# Tuning a helical minibinder against a Psychromonas terminase

The starting design is a 93-residue helical minibinder that lays its second and third helices against a largely hydrophobic, helical surface of a terminase from Psychromonas. All structures and outcomes here are computed, not measured.

Target sequence: MSTDHKYNISNIAEMLGFGRDTVRKRIKAAGLPKAGREGNADLYYLKDAAVALLGNTGSTGSAVDPNKMKPGDRRAWYQSENERLKFELETSVLCLAEEVRTQFSNLAKPMIAELEILPDILERDCGLSPDAVSMVQSKIDDLRNNIAQAVENL

Starting binder: DDERAFRAARRLAERYRRRSDDGGSPSEAVRFHALYYLAYMAASLISLLYELGSEEAREAVREFFRSKLAEVGLEDEADDFDEFLREFLSESR

Structure prediction before any mutation:
């Protein structure tokens, strides 16, 4: 396993869940520069390969303005954006040893758990109205769920 | 708004990515990417509070994230995070 974030086509295919021939074709079609060689195998940055493989299917979550969406539609948009963020994180994490997944979780989980207290702080200490507090709570719940789902799928 | 929060989080993440590339071990890179998620959350909450709350409420969110990062032993990152959020708070509409 390379520690330099560079992988051959077979490793990229296994990591990203594509067929090796699919990866080879997409890398060639995108014109990706080689990141190096190891023996007879060309190496590519996983990040570049992922863009080449998913660029057409990652029709970006939206050209729409999320501020003009109904709440239910905005939740769906956030889930789509969360999947993109999860992908960006996965490409970085897949270049690293599995132990770093634990470090991410150890950092993120305590902070996410502490967010439960924040609405009460805003109401008590900053005079936020009950309606605004409810909207902050709803936003925190959405953010927690999206991040927790992304972390679990690492 | 949420779009502004997303762009602010990406700017903070880019600053952390450059630091990671310059001297990064793998565990530092993962730490910086975890901070990227936290930056997105903080910026999202602050953006919401531009509509729903006072400057005092937005400052309370900034201080909340700074103090909690310090509690988990990330004091240097807490200072960088706090500086970036102060820049985000100084943006006016």
């Amino acid at each position: 396993m390379s520690t330099d974030h560079k992988y051959n086509i077979s490793n990229i295919a296994e990591m990203l869940g594509f067929g090796r021939d699919t990866v080879r074709k997409r890398i060639k079609a995108a014109g990706l520069p080689k990141a190096g060689r190891e023996g007879n195998a060309d190496l590519y940055y996983l990040k570049d390969a992922a863009v080449a493989l998913l660029g057409n299917t990652g029709s970006t979550g939206s050209a729409v303005d999320p501020n003009k969406m109904k709440p239910g539609d905005r939740r769906a948009w956030y889930q789509s954006e969360n999947e993109r963020l999860k992908f960006e994180l996965e490409t970085s994490v897949l270049c690293l040893a599995e132990e770093v997944r634990t470090q991410f979780s150890n950092l993120a989980k305590p902070m996410i758990a502490e967010l439960e207290i924040l609405p009460d702080i805003l109401e008590r200490d900053c005079g936020l109205s009950p309606d605004a507090v409810s909207m902050v709570q709803s936003k925190i719940d959405d953010l927690r769920n999206n991040i927790a789902q992304a972390v679990e799928n690492l | 708004d949420d779009e502004r929060a997303f762009r602010a989080a990406r700017r903070l993440a880019e600053r952390y990515r450059r630091r990671s590339d310059d001297g990064g071990s793998p565990s530092e890179a993962v730490r910086f990417h975890a901070l990227y998620y936290l930056a997105y959350m903080a910026a999202s909450l602050i953006s919401l509070l531009y509509e729903l709350g006072s400057e005092e409420a937005r400052e309370a969110v900034r201080e909340f994230f700074r103090s909690k990062l310090a509690e988990v032993g990330l004091e240097d990152e807490a200072d960088d995070f706090d500086e970036f959020l102060r820049e985000f708070l100084s943006e006016s509409r």

Binder helix 2 runs from target L96 and F104, past L143, to M135. Helix 3 covers target M111, L115, L118 and L122, and binder K68 forms a salt bridge with target E114. Each trial mutates the baseline, the best design so far.

## Trial 1: Y37I/L45A

In binder helix 2, Y37 packs against target F104 and I147, and L45 against target K139, I140 and L143. Placed in the baseline, Y37I/L45A shifts predicted binding sharply for the worse. No reliable pose emerges. Both side chains shrink, probably leaving hydrophobic surface uncovered.

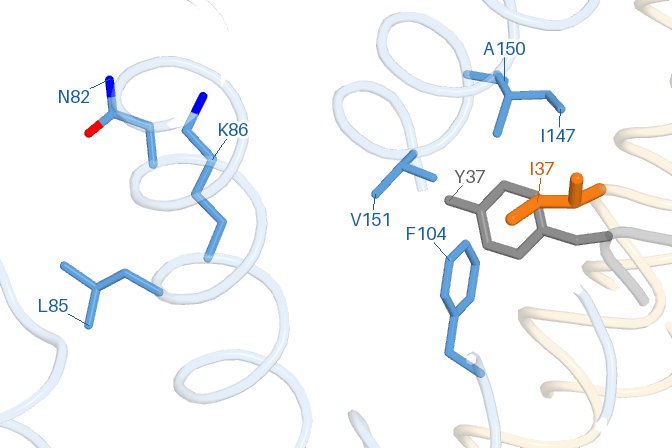
Y37I near target F104 and I147, with the old side chain gray, the new one orange and target residues blue. These views use one predicted model apiece and draw its polar contacts as dashes; the text counts only contacts that most of the models share.

## Trial 2: D2S/R10Q

In binder helix 1, D2 forms a salt bridge with target K139, while R10 has no stable contact. For predicted binding, D2S/R10Q is detrimental. The binder moves, and neither new residue holds on to the target. Losing the charge pair is a plausible cause.

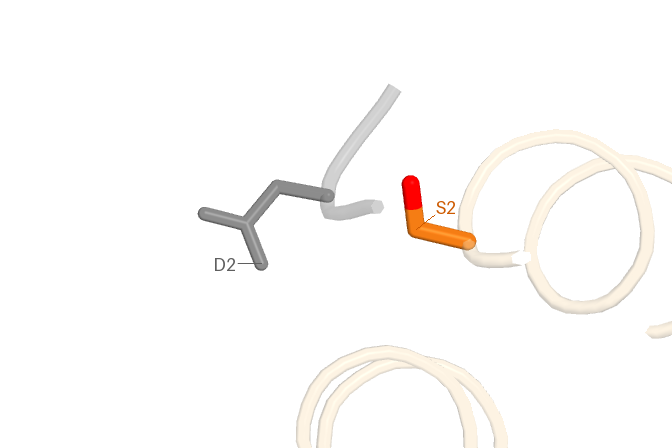
D2S, with no target residue close enough to draw.

## Trial 3: Y37I/L48Y/V72Q/L74M

Binder Y37 rests on target F104 and I147, and L48 on M135, V136 and K139. Binder V72 grazes target L107 and P110, and loop residue L74 packs on L107.

A quick pass on this set: it seems to hurt modelled binding. In a shifted pose, I37 and M74 keep their partners, but Y48 loses V136 and Q72 only brushes P110. Since Y37I still permits a pose here, L45A becomes the stronger suspect in trial 1.

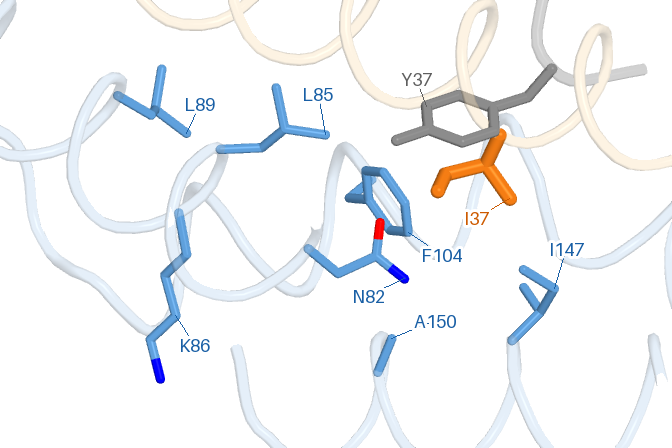
Y37I among target L89, F104, I147 and A150.

## Trial 4: L48K/L52F

Binder L48 covers target M135, V136 and K139, and L52 meets A132 and M135. In the baseline, L48K/L52F moves predicted binding unfavorably. The pose changes, bringing binder Y36 onto target Y78. F52 keeps its contacts, but K48 only skims M135. Lysine likely suits this greasy patch poorly, especially beside the positive target K139.

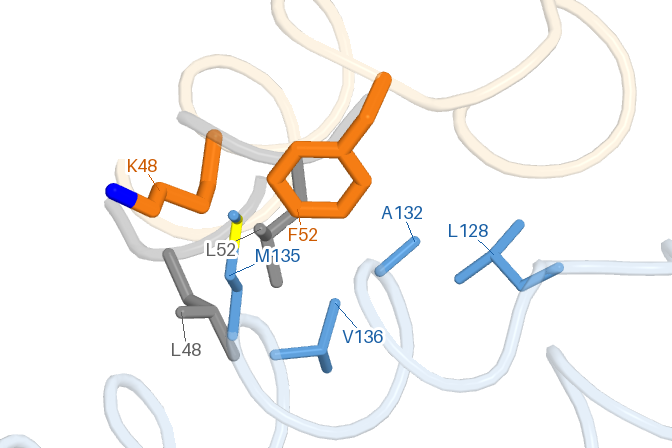
L48K and L52F beside target A132, M135 and V136.

## Trial 5: Y40W/F65Y

Binder Y40 lies on target L143, and F65 in helix 3 on M111 and L115. For computed binding, Y40W/F65Y is strongly detrimental. The model finds no convincing pose. Tryptophan may be too bulky, or the added hydroxyl may sit badly against nonpolar side chains.

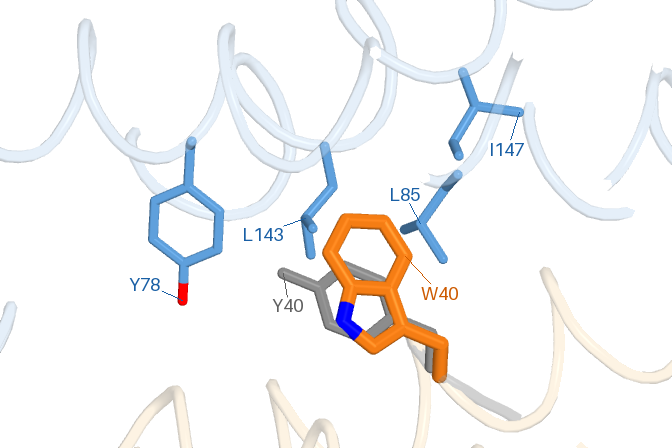
Y40W near target Y78, L85, L143 and I147.

## Trial 6: A34E/L45H/L52Y/K68V

Binder A34 touches target F104 and L107, L45 meets K139, I140 and L143, and L52 meets A132 and M135. Binder K68 packs on target M111 and pairs with E114.

At first look, these mutations badly hurt predicted binding. No dependable pose remains. Polar groups land on hydrophobic patches and a salt bridge becomes impossible, any of which could contribute.

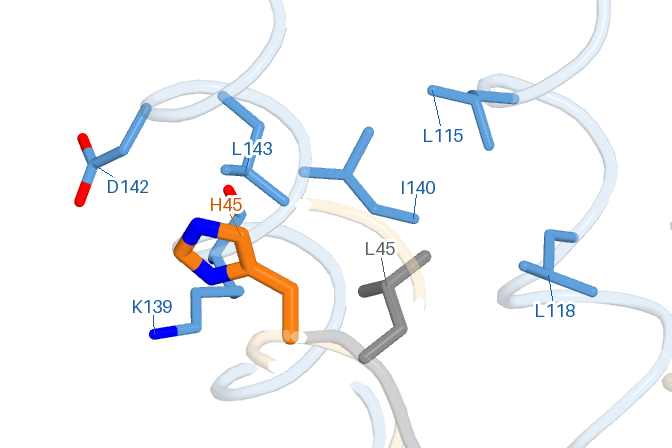
L45H among target L115, K139, I140 and L143.

## Trial 7: R10K/V30L/V61A/F64I

Binder R10 has no steady partner, while V30 packs on target V100 and F104. In helix 3, V61 meets target L118 and L122, and F64 spans E114, L115 and L118.

Added to the baseline, this set pushes predicted binding far downward. The placement becomes uncertain. Leucine may crowd position 30 while the smaller residues thin out helix 3's packing.

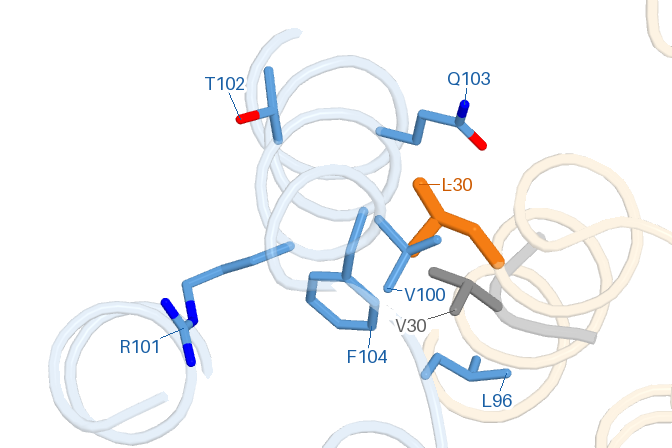
V30L near target V100, Q103 and F104.

## Trial 8: R10Y/R31D/Y40M/F64I

Binder R10 lacks a lasting contact, R31 grazes target L107, Y40 covers L143, and F64 lies across E114, L115 and L118. For modelled binding, the combination is very detrimental. Again there is no trustworthy pose. F64I is shared with trial 7, hinting that the aromatic ring matters, though it is never tested alone.

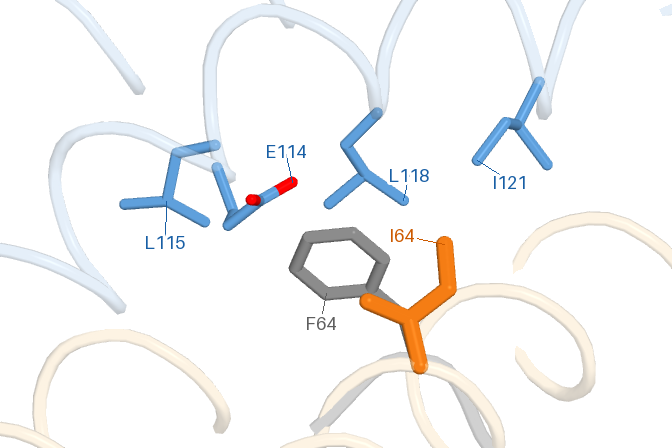
F64I beside target E114, L115, L118 and I121.

## Trial 9: V30A/R86D

Binder V30 sits on target V100 and F104, while R86 in helix 4 has no stable contact. The quick read on V30A/R86D: it seems to help predicted binding, and it becomes the baseline.

A30 now meets target Q103 and F104. As the pose adjusts, binder H33 gains target L96 and F64 gains I117. A smaller residue may let helix 2 settle better, consistent with the V30L result, although D86 could contribute without touching the target.

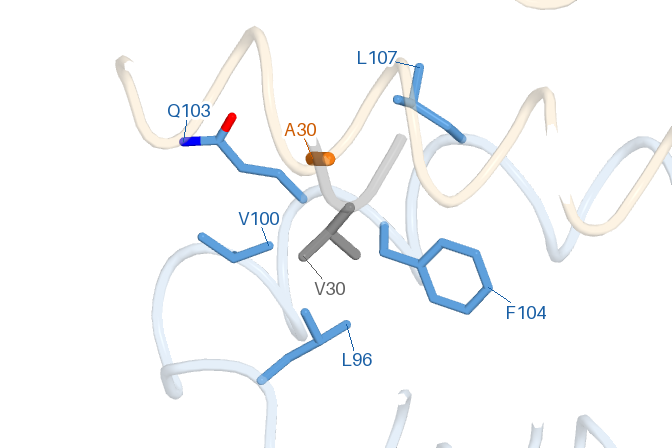
V30A beside target V100, Q103 and F104.

## Trial 10: Y16S/H33F/Y37L/G53Y

Binder Y16 packs on target S92, H33 on L96 and F104, and Y37 on F104 and I147. Loop residue G53 just reaches target L128. Placed in the baseline, these mutations shift predicted binding unfavorably.

F33 adds target L16, L54 and V100, and L37 keeps its partners. However, S16 and Y53 make no steady contact, and in the altered pose binder F64 leaves target L115. Those losses may outweigh the new packing.

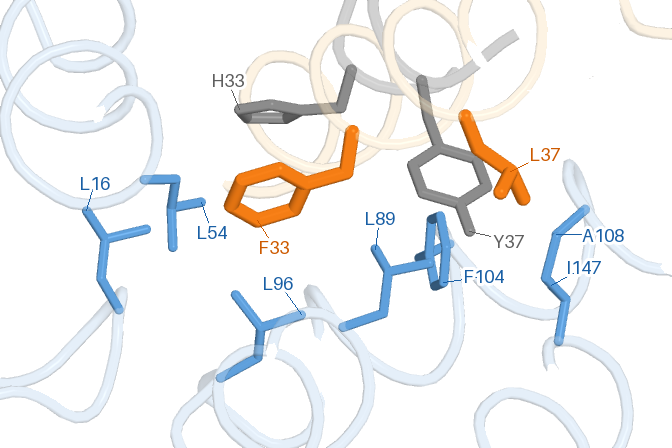
H33F and Y37L near target L54, L96, F104 and I147.

## Trial 11: R17K/S44E

Binder R17 forms a salt bridge with target E88, and S44 touches L143. For predicted binding, R17K/S44E is about neutral, so the baseline stands. K17 merely brushes target V93, while E44 keeps L143 and pairs with K139. One salt bridge may offset the other, though the shifted pose also loses some packing.

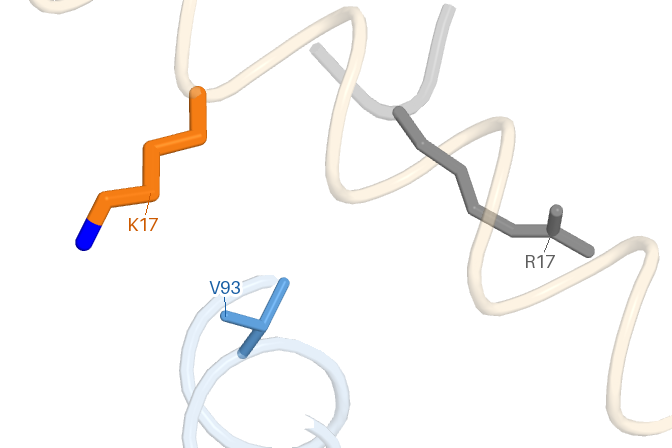
R17K near target V93.

## Trial 12: H33A/L52Y

Binder H33 contacts target L96 and F104, and L52 contacts A132 and M135. On a quick pass, H33A/L52Y looks neutral for modelled binding and is not kept. A33 retains only F104 and Y52 only M135, while binder L48 picks up M135. Both positions appear tolerant, making L52Y an unlikely main culprit in trial 6.

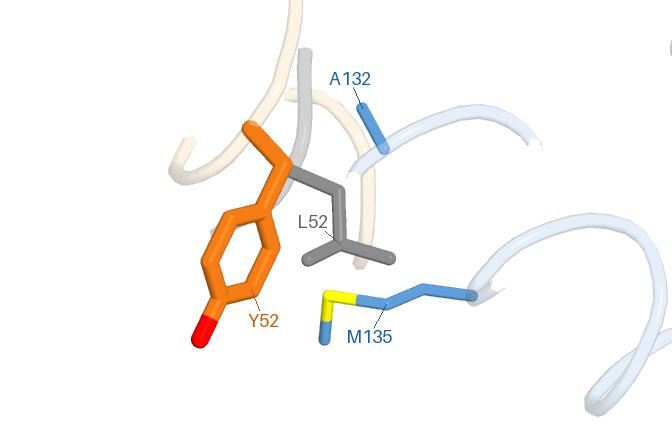
L52Y beside target A132 and M135.

## Trial 13: M41A/E87Y

In the current baseline, binder M41 packs on target L143, and E87 in helix 4 has no steady partner. Introduced here, M41A/E87Y shifts predicted binding favorably and is carried forward.

A41 still touches L143, and Y87 stays off the interface. Binder Y37 and L38 gain target I112, and D2 pairs with target R75, though H33 loses L96 and L48 loses K139. Trimming methionine may let the helix reseat, but the mutations are not tested separately.

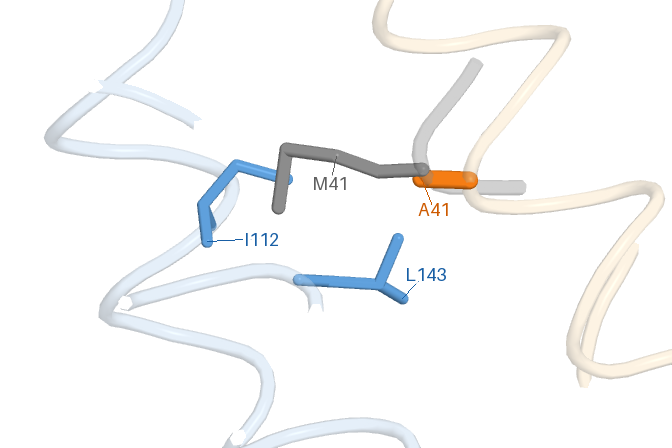
M41A near target I112 and L143.

## Trial 14: R10E/P26A/L38H/E77L

Binder R10 grazes target W77 and L85, P26 packs on C95 and E99, and L38 on M111 and I112. Loop residue E77 has no stable contact. For predicted binding, this set is beneficial, and it becomes the baseline.

A26 meets target L96 and E99, H38 keeps M111, and E10 and L77 make no steady contact. Binder V72 settles onto target L107 and P110, and S44 onto L143, while the salt bridge from D2 to target R75 disappears. With gains and losses mixed, the contacts don't clearly explain the improvement.

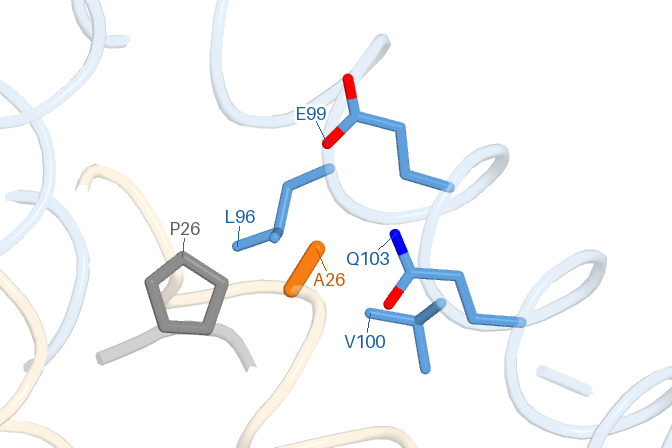
P26A beside target L96, E99, V100 and Q103.

## Trial 15: L12Y/K68Q

Binder L12 has no lasting target contact. K68 lies on target P110, M111 and E114, with a salt bridge to the last. At a glance, L12Y/K68Q seems neutral for predicted binding, and the baseline stays.

Y12 remains uninvolved, and Q68 still packs on M111 and E114. The salt bridge goes, but so does a like-charge approach between binder E71 and target E114, which may compensate.

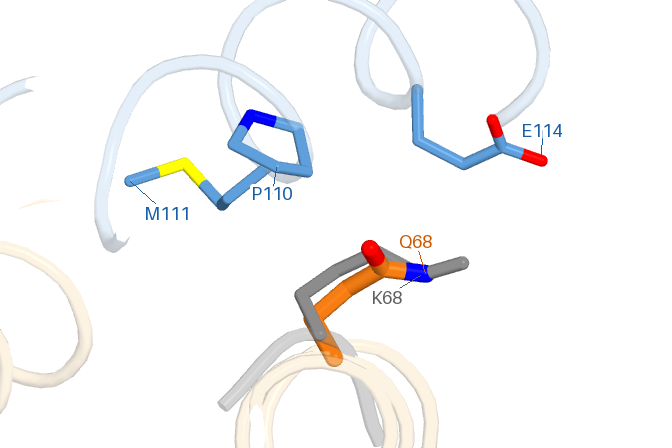
K68Q beside target P110, M111 and E114.

## Trial 16: A41S/L45F

Binder A41 touches target L143, and L45 nestles against K139, I140 and L143. In the baseline, A41S/L45F shifts computed binding steeply for the worse.

S41 hardly reaches L143, while F45 adds target L118 and V136. Farther along the helix, binder Y37 loses target F104 and A150, and H33 loses L154. The larger ring may lever the helix out of place, and polar serine may suit L143 poorly.

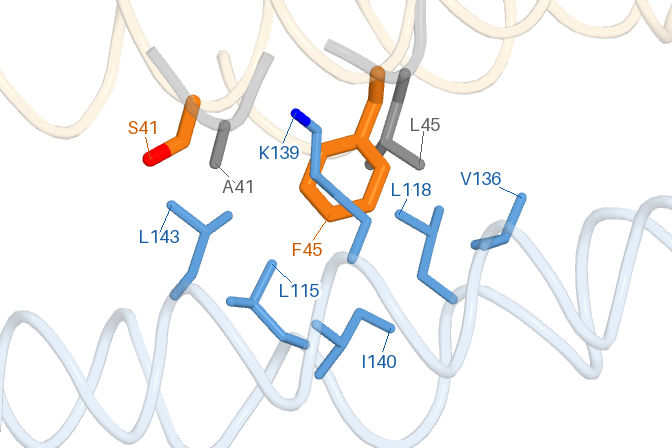
A41S and L45F among target L118, V136, I140 and L143.

## The final design

The best design comes from trial 14 and carries R10E/P26A/V30A/L38H/M41A/E77L/R86D/E87Y. Its predicted binding is far better than the start's, and its interface is modelled with confidence.

Final binder: DDERAFRAAERLAERYRRRSDDGGSASEAARFHALYYHAYAAASLISLLYELGSEEAREAVREFFRSKLAEVGLEDLADDFDEFLDYFLSESR

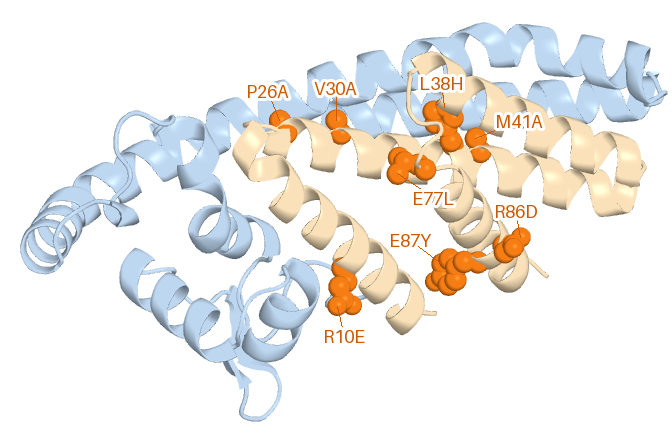
The final complex, with the target pale blue, the binder pale orange and the mutated side chains as orange spheres.

## What this target wants

The predictions favor continuous, well-fitted hydrophobic packing from binder helices 2 and 3. Leucine suits binder position 45, against target I140 and L143: variants with alanine, histidine or phenylalanine there all fare far worse. Binder L48 covers target M135 and V136. The favored designs also keep aromatics at binder positions 37 and 40, facing target F104 and L143, and phenylalanines at 64 and 65, over M111, L115 and L118.

Small side chains appear in the improved designs at binder positions 26, 30 and 41. Positions 33 and 52 allow some variety, and the salt bridge from binder K68 to target E114 looks dispensable. The predictions argue against charge at binder positions 34 and 48, extra bulk at 30 and 45, and shrinking F64. Because every trial combines mutations, these preferences remain inferences.